# Side-chain swaps in a minibinder against a Methylophaga peptidase C39 domain

A surface that mixes charged side chains, aromatic rings and polar loops poses an awkward chemical problem. A binder must cover the nonpolar parts while replacing the water it strips from the polar ones. Here a helical, 71-residue minibinder was varied against such a surface on a peptidase C39 domain-containing protein from Methylophaga. All structures and effects reported below were computed rather than measured.

Target sequence: MNSQSNYWAIVQEETTGCGIAACANLAQISYAEAKQLANSLGIYAEDKRLWSETAHIRQLLSALNIAASKKQTAFDSWDKLPEKALIALKWREKSGNAFWHWAVFIRQGNDAIVIDSAQRLKSPIRTDFGRMKPKWFIEVE

Starting binder: MSLEEREELFDKIVELVMQNDENSKKFFSILKERLGTEDPFVAILDYDELSDEKFQIIKDAYDEMKEILNQ

This is the structural model for those sequences.
């Protein structure tokens, strides 16, 4: 996506806030607005269910009127991703528990980006696809 | 520290983090202070790409938590 895009990339403002930030990016609202809505639903960034399960992010997406596939589809290649998806980056598992970093994939025509809300990044808009290894994705409409 | 050593420590850190209790919250709080503005959760997930300096901060915090957990 070039510098003339109307899309705004939201950086997360809390520890373990990537799920809230992913929803903010999909809804094109501020992190604070997405957080306020999430907290009103009992969804908090520090609750591991937001970054180790999908139910909380699905509840938040529903409250934002964003349709999400019920399927978690294994990642195969970037070319096979739908036009919008939640992706699970940095997938880790230990003792039957899994956890990951939420990010957003967006394709517009031949251009594709990942919006990665992590504060450590120089830019939240990433195109270094060879360095990102998603585990699975959820299609979003 | 070698990647293998980082991976072994990461497994132990996951056990602490997944407890989702006051010990896991204390660990995140220590890391947030010592790593400054960085998200400690993402830093833990990036254990294989962190500078030695930043990884040492995580290791030191874990070792302190380990002493607390063994009391």
């Amino acid at each position: 996506m070039n510098s003339q895009s109307n899309y705004w990339a939201i950086v997360q403002e809390e520890t373990t806030g990537c799920g809230i930030a992913a929803c903010a990016n999909l809804a094109q609202i501020s992190y604070a607005e997405a957080k306020q809505l999430a907290n009103s639903l009992g969804i908090y960034a520090e609750d591991k269910r937001l970054w180790s399960e999908t139910a909380h992010i699905r509840q938040l997406l529903s409250a934002l009127n964003i349709a999400a596939s019920k399927k978690q589809t294994a990642f195969d290649s970037w070319d096979k991703l739908p036009e919008k998806a939640l992706i699970a980056l940095k997938w880790r598992e230990k003792s039957g528990n899994a956890f990951w970093h939420w990010a957003v994939f967006i394709r517009q025509g031949n251009d594709a980006i990942v919006i990665d809300s992590a504060q450590r990044l120089k830019s939240p808009i990433r195109t270094d696809f060879g360095r990102m290894k998603p585990k699975w994705f959820i299609e979003v409409e | 520290m070698s990647l293998e050593e980082r991976e072994e420590l990461f497994d132990k850190i996951v056990e602490l983090v997944m407890q989702n209790d006051e010990n896991s919250k204390k660990f995140f709080s220590i890391l947030k202070e010592r790593l400054g503005t960085e998200d400690p959760f993402v830093a833990i997930l990036d254990y294989d790409e962190l500078s030695d300096e930043k990884f040492q901060i995580i290791k030191d915090a874990y070792d302190e938590m380990k002493e607390i957990l063994n009391q």

Each round was made from, and compared with, the best design up to that point, called the parent sequence. Residues belong to the binder unless identified as the target's.

## 1. F10Y

This swap added a hydroxyl to a ring in helix 1. The starting binder could not be placed reliably on the target, so F10 had no assignable contacts. Computed binding stayed about level, and the parent sequence was kept. The tyrosine variant had no dependable placement either.

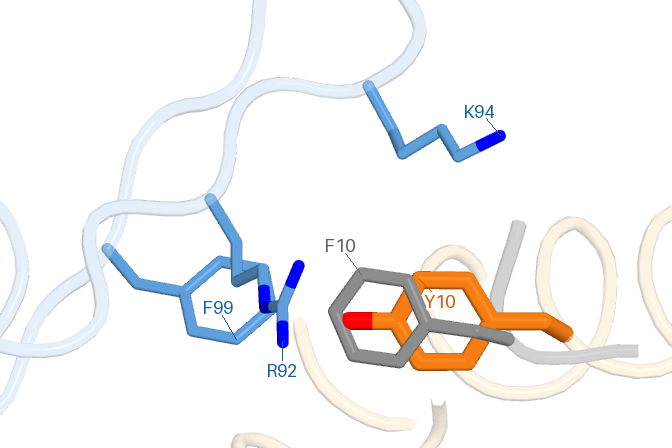
Close-up of F10Y near target R92, K94 and F99, with the old side chain gray, the new one orange and target residues blue. In every panel, a dashed line is a polar contact in that particular model; a bond that most other predictions lack is treated as absent in the text.

## 2. D11N + E49Y

Two acids without known partners were replaced, D11 in helix 1 and E49 in a loop. The variant ranked lower and was dropped. Its position remained uncertain, so contacts could not explain the decline.

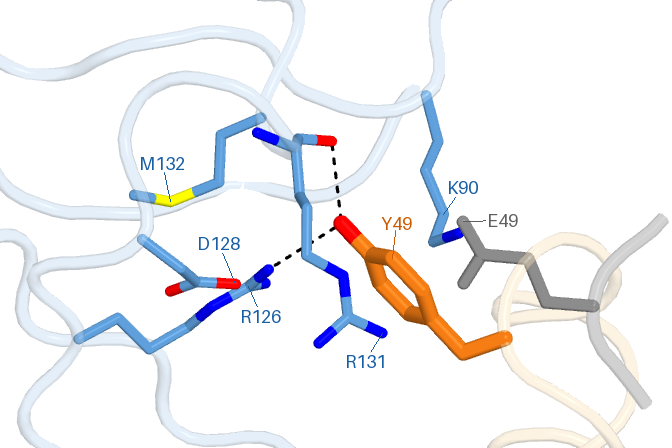
Close-up of E49Y with target K90, R126, D128, R131 and M132.

## 3. M18F + N20F + K32A

Phenylalanines replaced M18 in helix 1 and N20 in the next loop, while K32 in helix 2 was shortened. None had established contacts. Predicted binding was essentially unchanged, and the swaps were not retained. The added aromatic surface did not settle the binder onto a site.

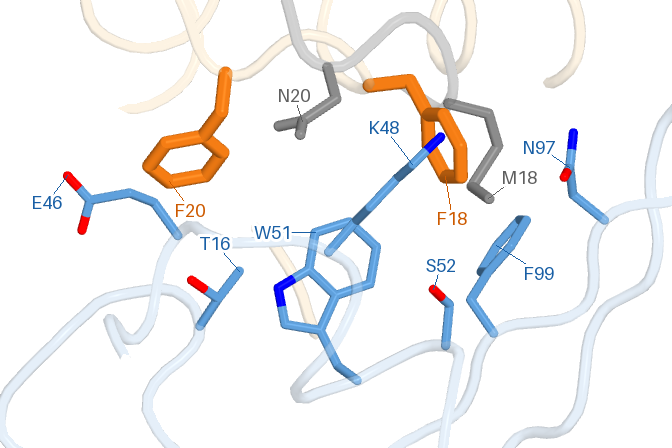
Close-up of M18F + N20F with target residues including K48, W51, N97 and F99.

## 4. F41S + A43W + Y47Q

Helix 3 lost a ring at F41 and gained one at A43, and loop residue Y47 became glutamine, all in a parent sequence still lacking a defined interface. The combination was computed to be unfavorable and was discarded. No credible complex emerged to show which swap was responsible.

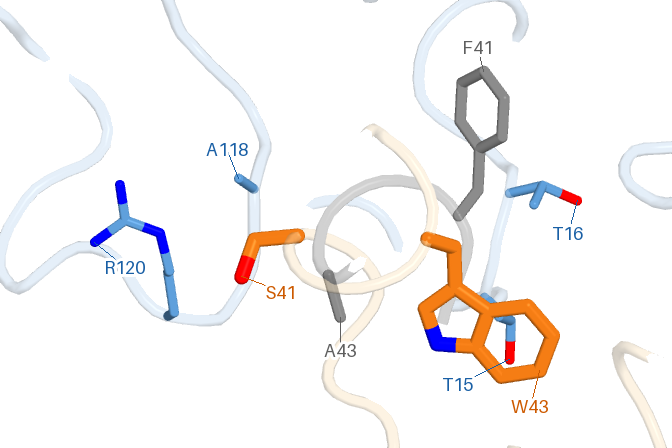
Close-up of F41S + A43W with target T15, T16, A118 and R120, the old binder superimposed on the new pose.

## 5. V14L + E15D + A43V

These conservative swaps enlarged V14 and shortened E15 in helix 1, and enlarged A43 in helix 3. The old contacts were undefined. The variant ranked about even with the parent sequence, which stayed. The binding mode was still unresolved.

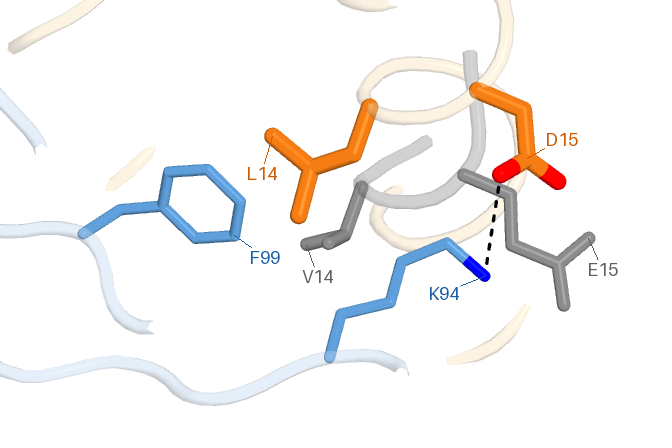
Close-up of V14L + E15D with target K94 and F99.

## 6. F41L + L45A

Two hydrophobic residues of helix 3, neither with assigned partners, were made smaller. The result was a poorer predicted binder and was set aside. Reduced nonpolar surface may have mattered, but there was no trustworthy model in which to check.

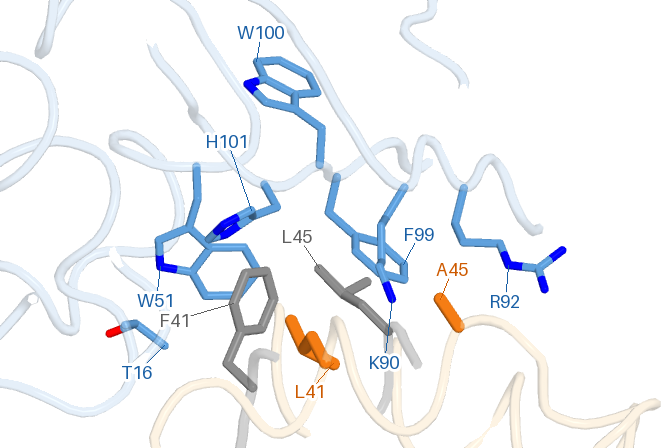
Close-up of F41L + L45A with target residues including W51, K90, F99 and W100.

## 7. S24R + D63E

S24 in helix 2 became arginine, and D63 in helix 4 gained a methylene. Neither had known contacts beforehand. Computed binding went up, and this variant became the parent sequence.

The binder now had a well-defined position. R24 hydrogen-bonded to the backbone of target E46 and lay against target W51, whereas E63 made no persistent contact. Arginine can donate hydrogen bonds while resting its flat, charged end on an aromatic ring. That made R24 the likelier contributor, although it was not tested alone.

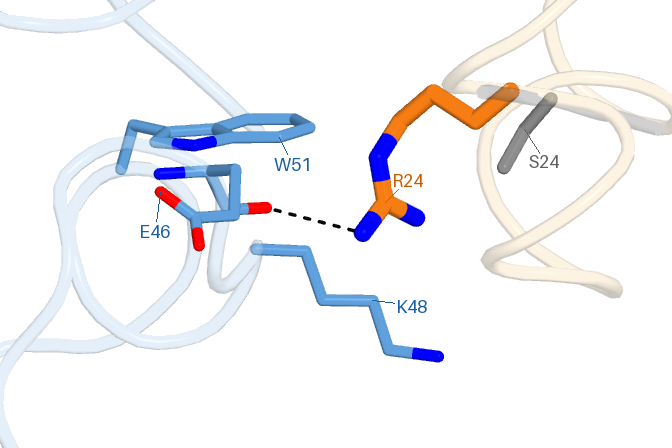
Close-up of S24R with target E46, K48 and W51.

## 8. P40V + V42D + L45V

All three swaps lay in helix 3. P40 had touched target T15, and V42 had met target K90 and A118. L45 had rested against target K90, F99 and H101, with a backbone hydrogen bond to target R92.

The variant was predicted to bind worse and was rejected. It no longer had a reliable placement. A shorter side chain at 45 or a short acid at 42 could have disrupted the packing, but the effects were not separable.

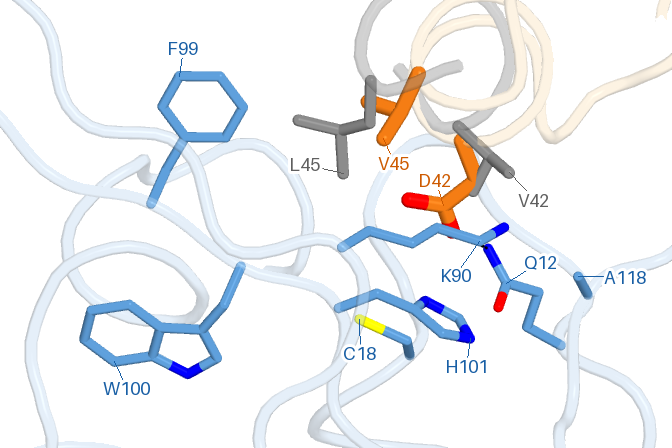
Close-up of V42D + L45V with target residues including K90, F99, H101 and A118.

## 9. M18L + K25R + V42E

M18 in helix 1 had contacted target W51, N97 and F99, and its backbone had hydrogen-bonded to target K48. K25 in helix 2 had only grazed target E46, while V42 sat against target K90 and A118. The three swaps gave a better predicted binder and were carried forward.

E42 formed a salt bridge with target K90, and both packed against and hydrogen-bonded to target H101. L18 kept only the contact with target F99, and R25 still just brushed target E46. Elsewhere, Q19 gained a hydrogen bond to target N97, while F10 left target F99 and E38 left target Q119. Glutamate plausibly suited this polar spot, with more reach than the aspartate of round 8, though neither acid was tried alone.

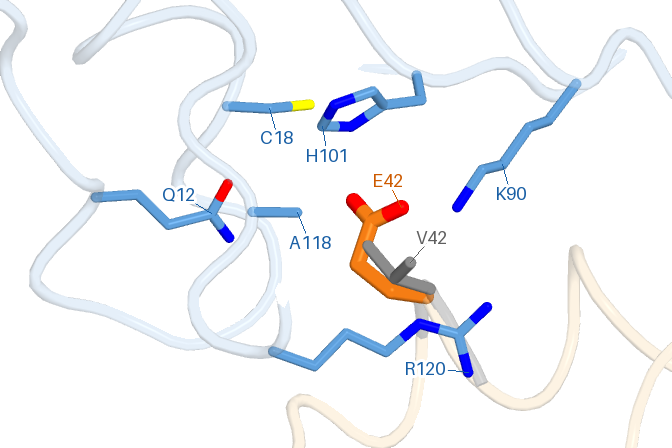
Close-up of V42E with target residues including Q12, K90, H101 and A118.

## 10. F28W

F28 in helix 2, which had packed against target T15, was given a larger ring. Computed binding went down sharply, and phenylalanine stayed.

W28 made only glancing contact with target T16. L18 picked up target K48, but the salt bridge from D11 to target K94 and the hydrogen bond from Q19 to target N97 disappeared. The indole probably fitted this target loop less well and shifted contacts elsewhere.

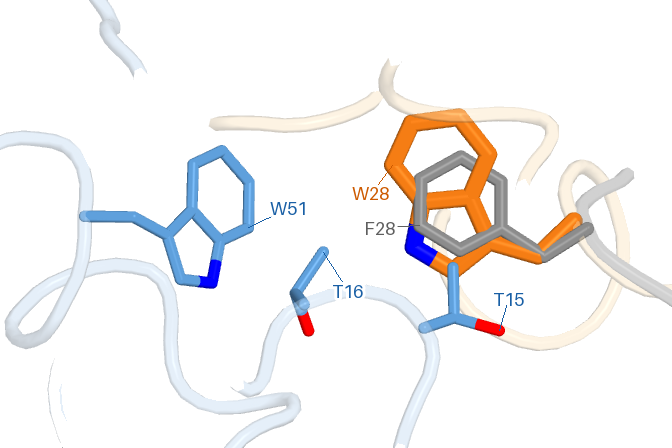
Close-up of F28W with target T15, T16 and W51.

## 11. F28W + D48T + K54E

The same tryptophan was combined with two charge swaps. F28 had touched target T15, loop residue D48 had formed a salt bridge with target R92, and K54 in helix 4 had no lasting partner. This variant ranked lower and was not kept.

Here W28 did pack against target T15, so the larger ring was not strictly excluded. T48 made no stable contact, but E7 and D11 paired with target R92, E54 paired with target R120, and V17 met target F99. F10, Q19 and D39 each lost a contact. The new ion pairs may have softened the decline relative to F28W alone.

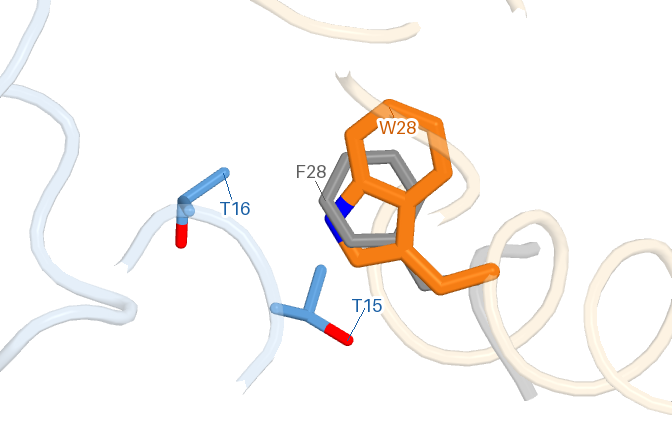
Close-up of F28W with target T15 and T16.

## 12. F28W + D39S

Besides enlarging F28 beside target T15, this round removed the charge of D39, in the loop before helix 3. D39 had touched target T15 and hydrogen-bonded to target Q12 and the backbone of target T16. The pair was computed to be strongly unfavorable and was dropped.

The binder's position became uncertain. Serine may have been unable to replace those hydrogen bonds, but F28W alone had already caused a large decline.

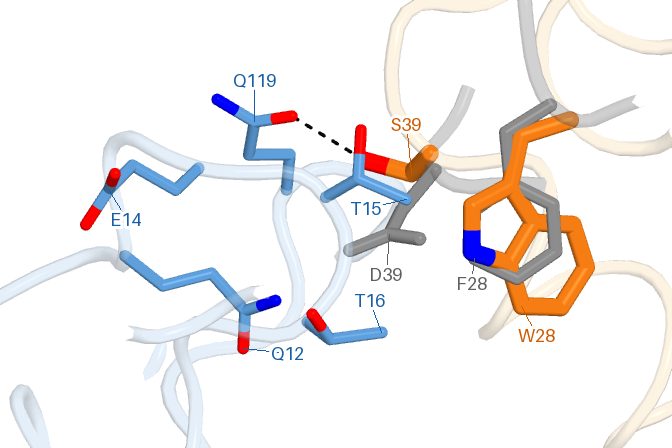
Close-up of F28W + D39S with target Q12, E14, T15, T16 and Q119.

## 13. D11E + Y47K

D11 had packed against target K94 and formed a salt bridge with it, while Y47 had lain against target R92. The variant was predicted to bind much worse, leaving the parent sequence in place.

No dependable complex remained. Lysine put a positive charge where a ring had met the target's arginine, a plausible source of repulsion, although the longer acid at 11 could also have contributed.

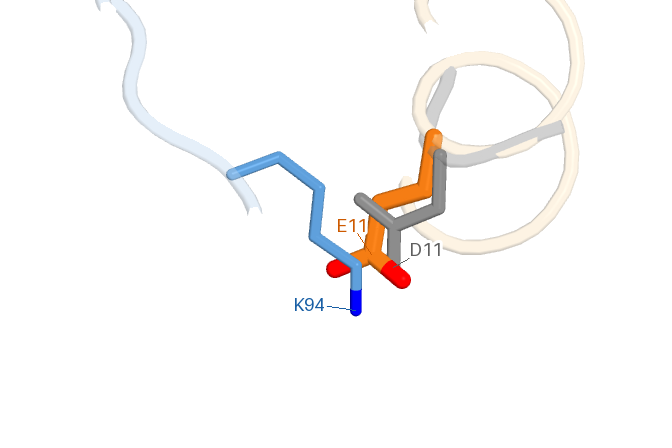
Close-up of D11E with target K94, the variant superimposed on the earlier design's pose.

## 14. E38A + A43V + K54E

Loop residue E38 had packed against target R120 and formed a salt bridge with it. A43 and K54 had no consistent target contacts. Together the swaps ranked higher and gave the new parent sequence.

E54 took over the salt bridge to target R120, V43 packed against that arginine, and the backbone of A38 hydrogen-bonded to target T15. An acid in helix 4, supported by nonpolar contact from helix 3, may have held the arginine better. A43V and K54E had each appeared earlier in combinations that brought no gain, so none of the three could be credited alone.

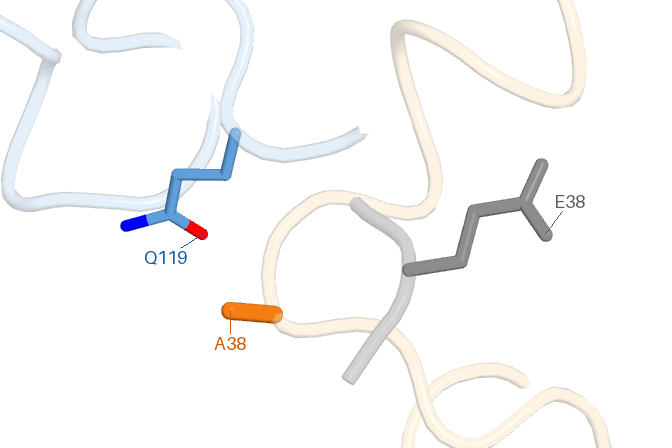
Close-up of E38A with target Q119, the old binder superimposed on the new pose.

## 15. P40V

P40 in helix 3 now made only marginal contact with target T15. Replacing it with valine was computed to be favorable, and the swap was adopted.

V40 packed against target T15, while K32 and D39 gave up their contacts with that residue. T37 gained a hydrogen bond to target Q119 and contact with target R120, and V14 met target K94. Valine's branched side chain probably fitted the threonine better. The decline in round 8 therefore likely reflected the accompanying swaps or the different parent sequence.

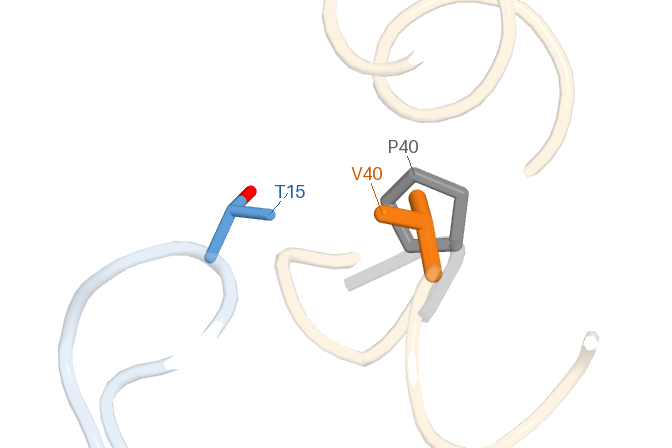
Close-up of P40V with target T15.

## 16. E42Q + Y47G

E42 had hydrogen-bonded to target Q12 and H101 and packed against target K90 and H101. Y47 still rested on target R92. This pair gave a far poorer predicted binder and was discarded.

Q42 touched only target A118, and G47 had no lasting contact. A38 lost its contacts with target E14 and Q119, and V40 left target T15. Removing both a charge and a ring near basic target residues apparently loosened the neighboring interface too.

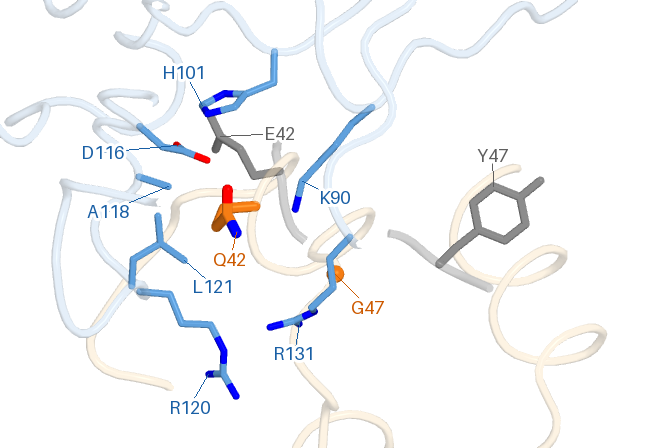
Close-up of E42Q + Y47G with target residues including K90, H101, A118 and R120.

## 17. K32E + D39R + D48F

K32 had only skimmed target T15. D39 had hydrogen-bonded to target Q12 and the backbone of target Q119 and R120, while packing along target residues 118–120. D48 had paired with target R92. Computed binding went down steeply, and the parent sequence was retained.

The variant could not be positioned with confidence. Arginine cannot accept hydrogen bonds as aspartate does, and phenylalanine cannot form a salt bridge, so either loss could have contributed, as could the charge reversal at 32.

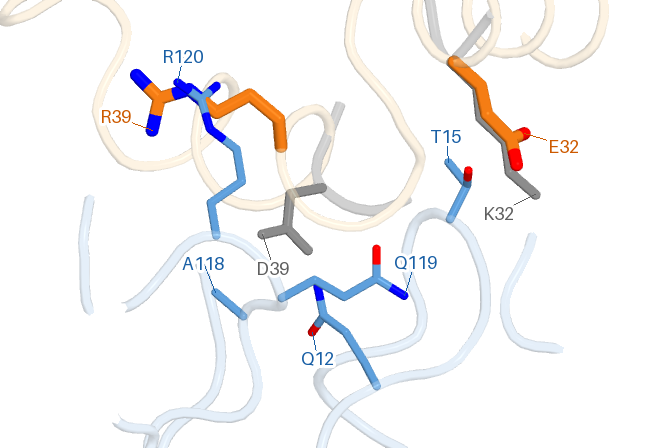
Close-up of K32E + D39R with target Q12, T15, A118, Q119 and R120, the variant superimposed on the earlier design's pose.

## The best design and what the target favored

The design from round 15 was the best overall. It carried M18L + S24R + K25R + E38A + P40V + V42E + A43V + K54E + D63E and was predicted to bind far better than the starting sequence, with a confidently modelled interface.

Final binder: MSLEEREELFDKIVELVLQNDENRRKFFSILKERLGTADVFEVILDYDELSDEEFQIIKDAYEEMKEILNQ

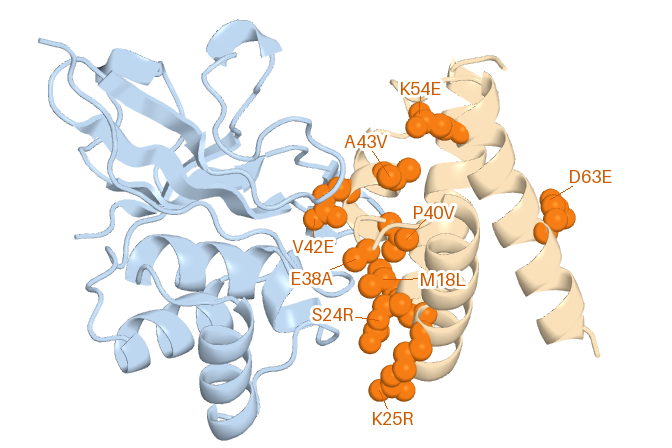
The whole final complex, with the target pale blue, the binder pale orange and side chains that differ from the start as orange spheres.

The predictions favored acids facing the target's basic and hydrogen-bonding groups. D11 paired with target K94, D46 with target K90, D48 with target R92, and E54 with target R120. D39 hydrogen-bonded to target Q12 and the backbone of target Q119 and R120, while E42 bonded to target Q12 and H101. Positive charge suited the area around target E46, where R24 bonded to the backbone beside target W51 and R25 formed a salt bridge.

Nonpolar side chains carried the rest of the modelled interface. F41 contacted target T16, W51, F99 and W100, and L45 contacted target K90, R92 and W100. V14 and L18 covered target F99, F10 and Y47 lay against target R92, and V43 met target R120. Beside target T15, single swaps gave the clearest evidence, favoring valine over proline at 40 and phenylalanine over tryptophan at 28.

The predictions also argued against shrinking F41 or L45, removing the ring at 47, or giving up the acids at 11, 39, 42 and 48. Those swaps were made only in combinations, so each remained a caution rather than an isolated effect.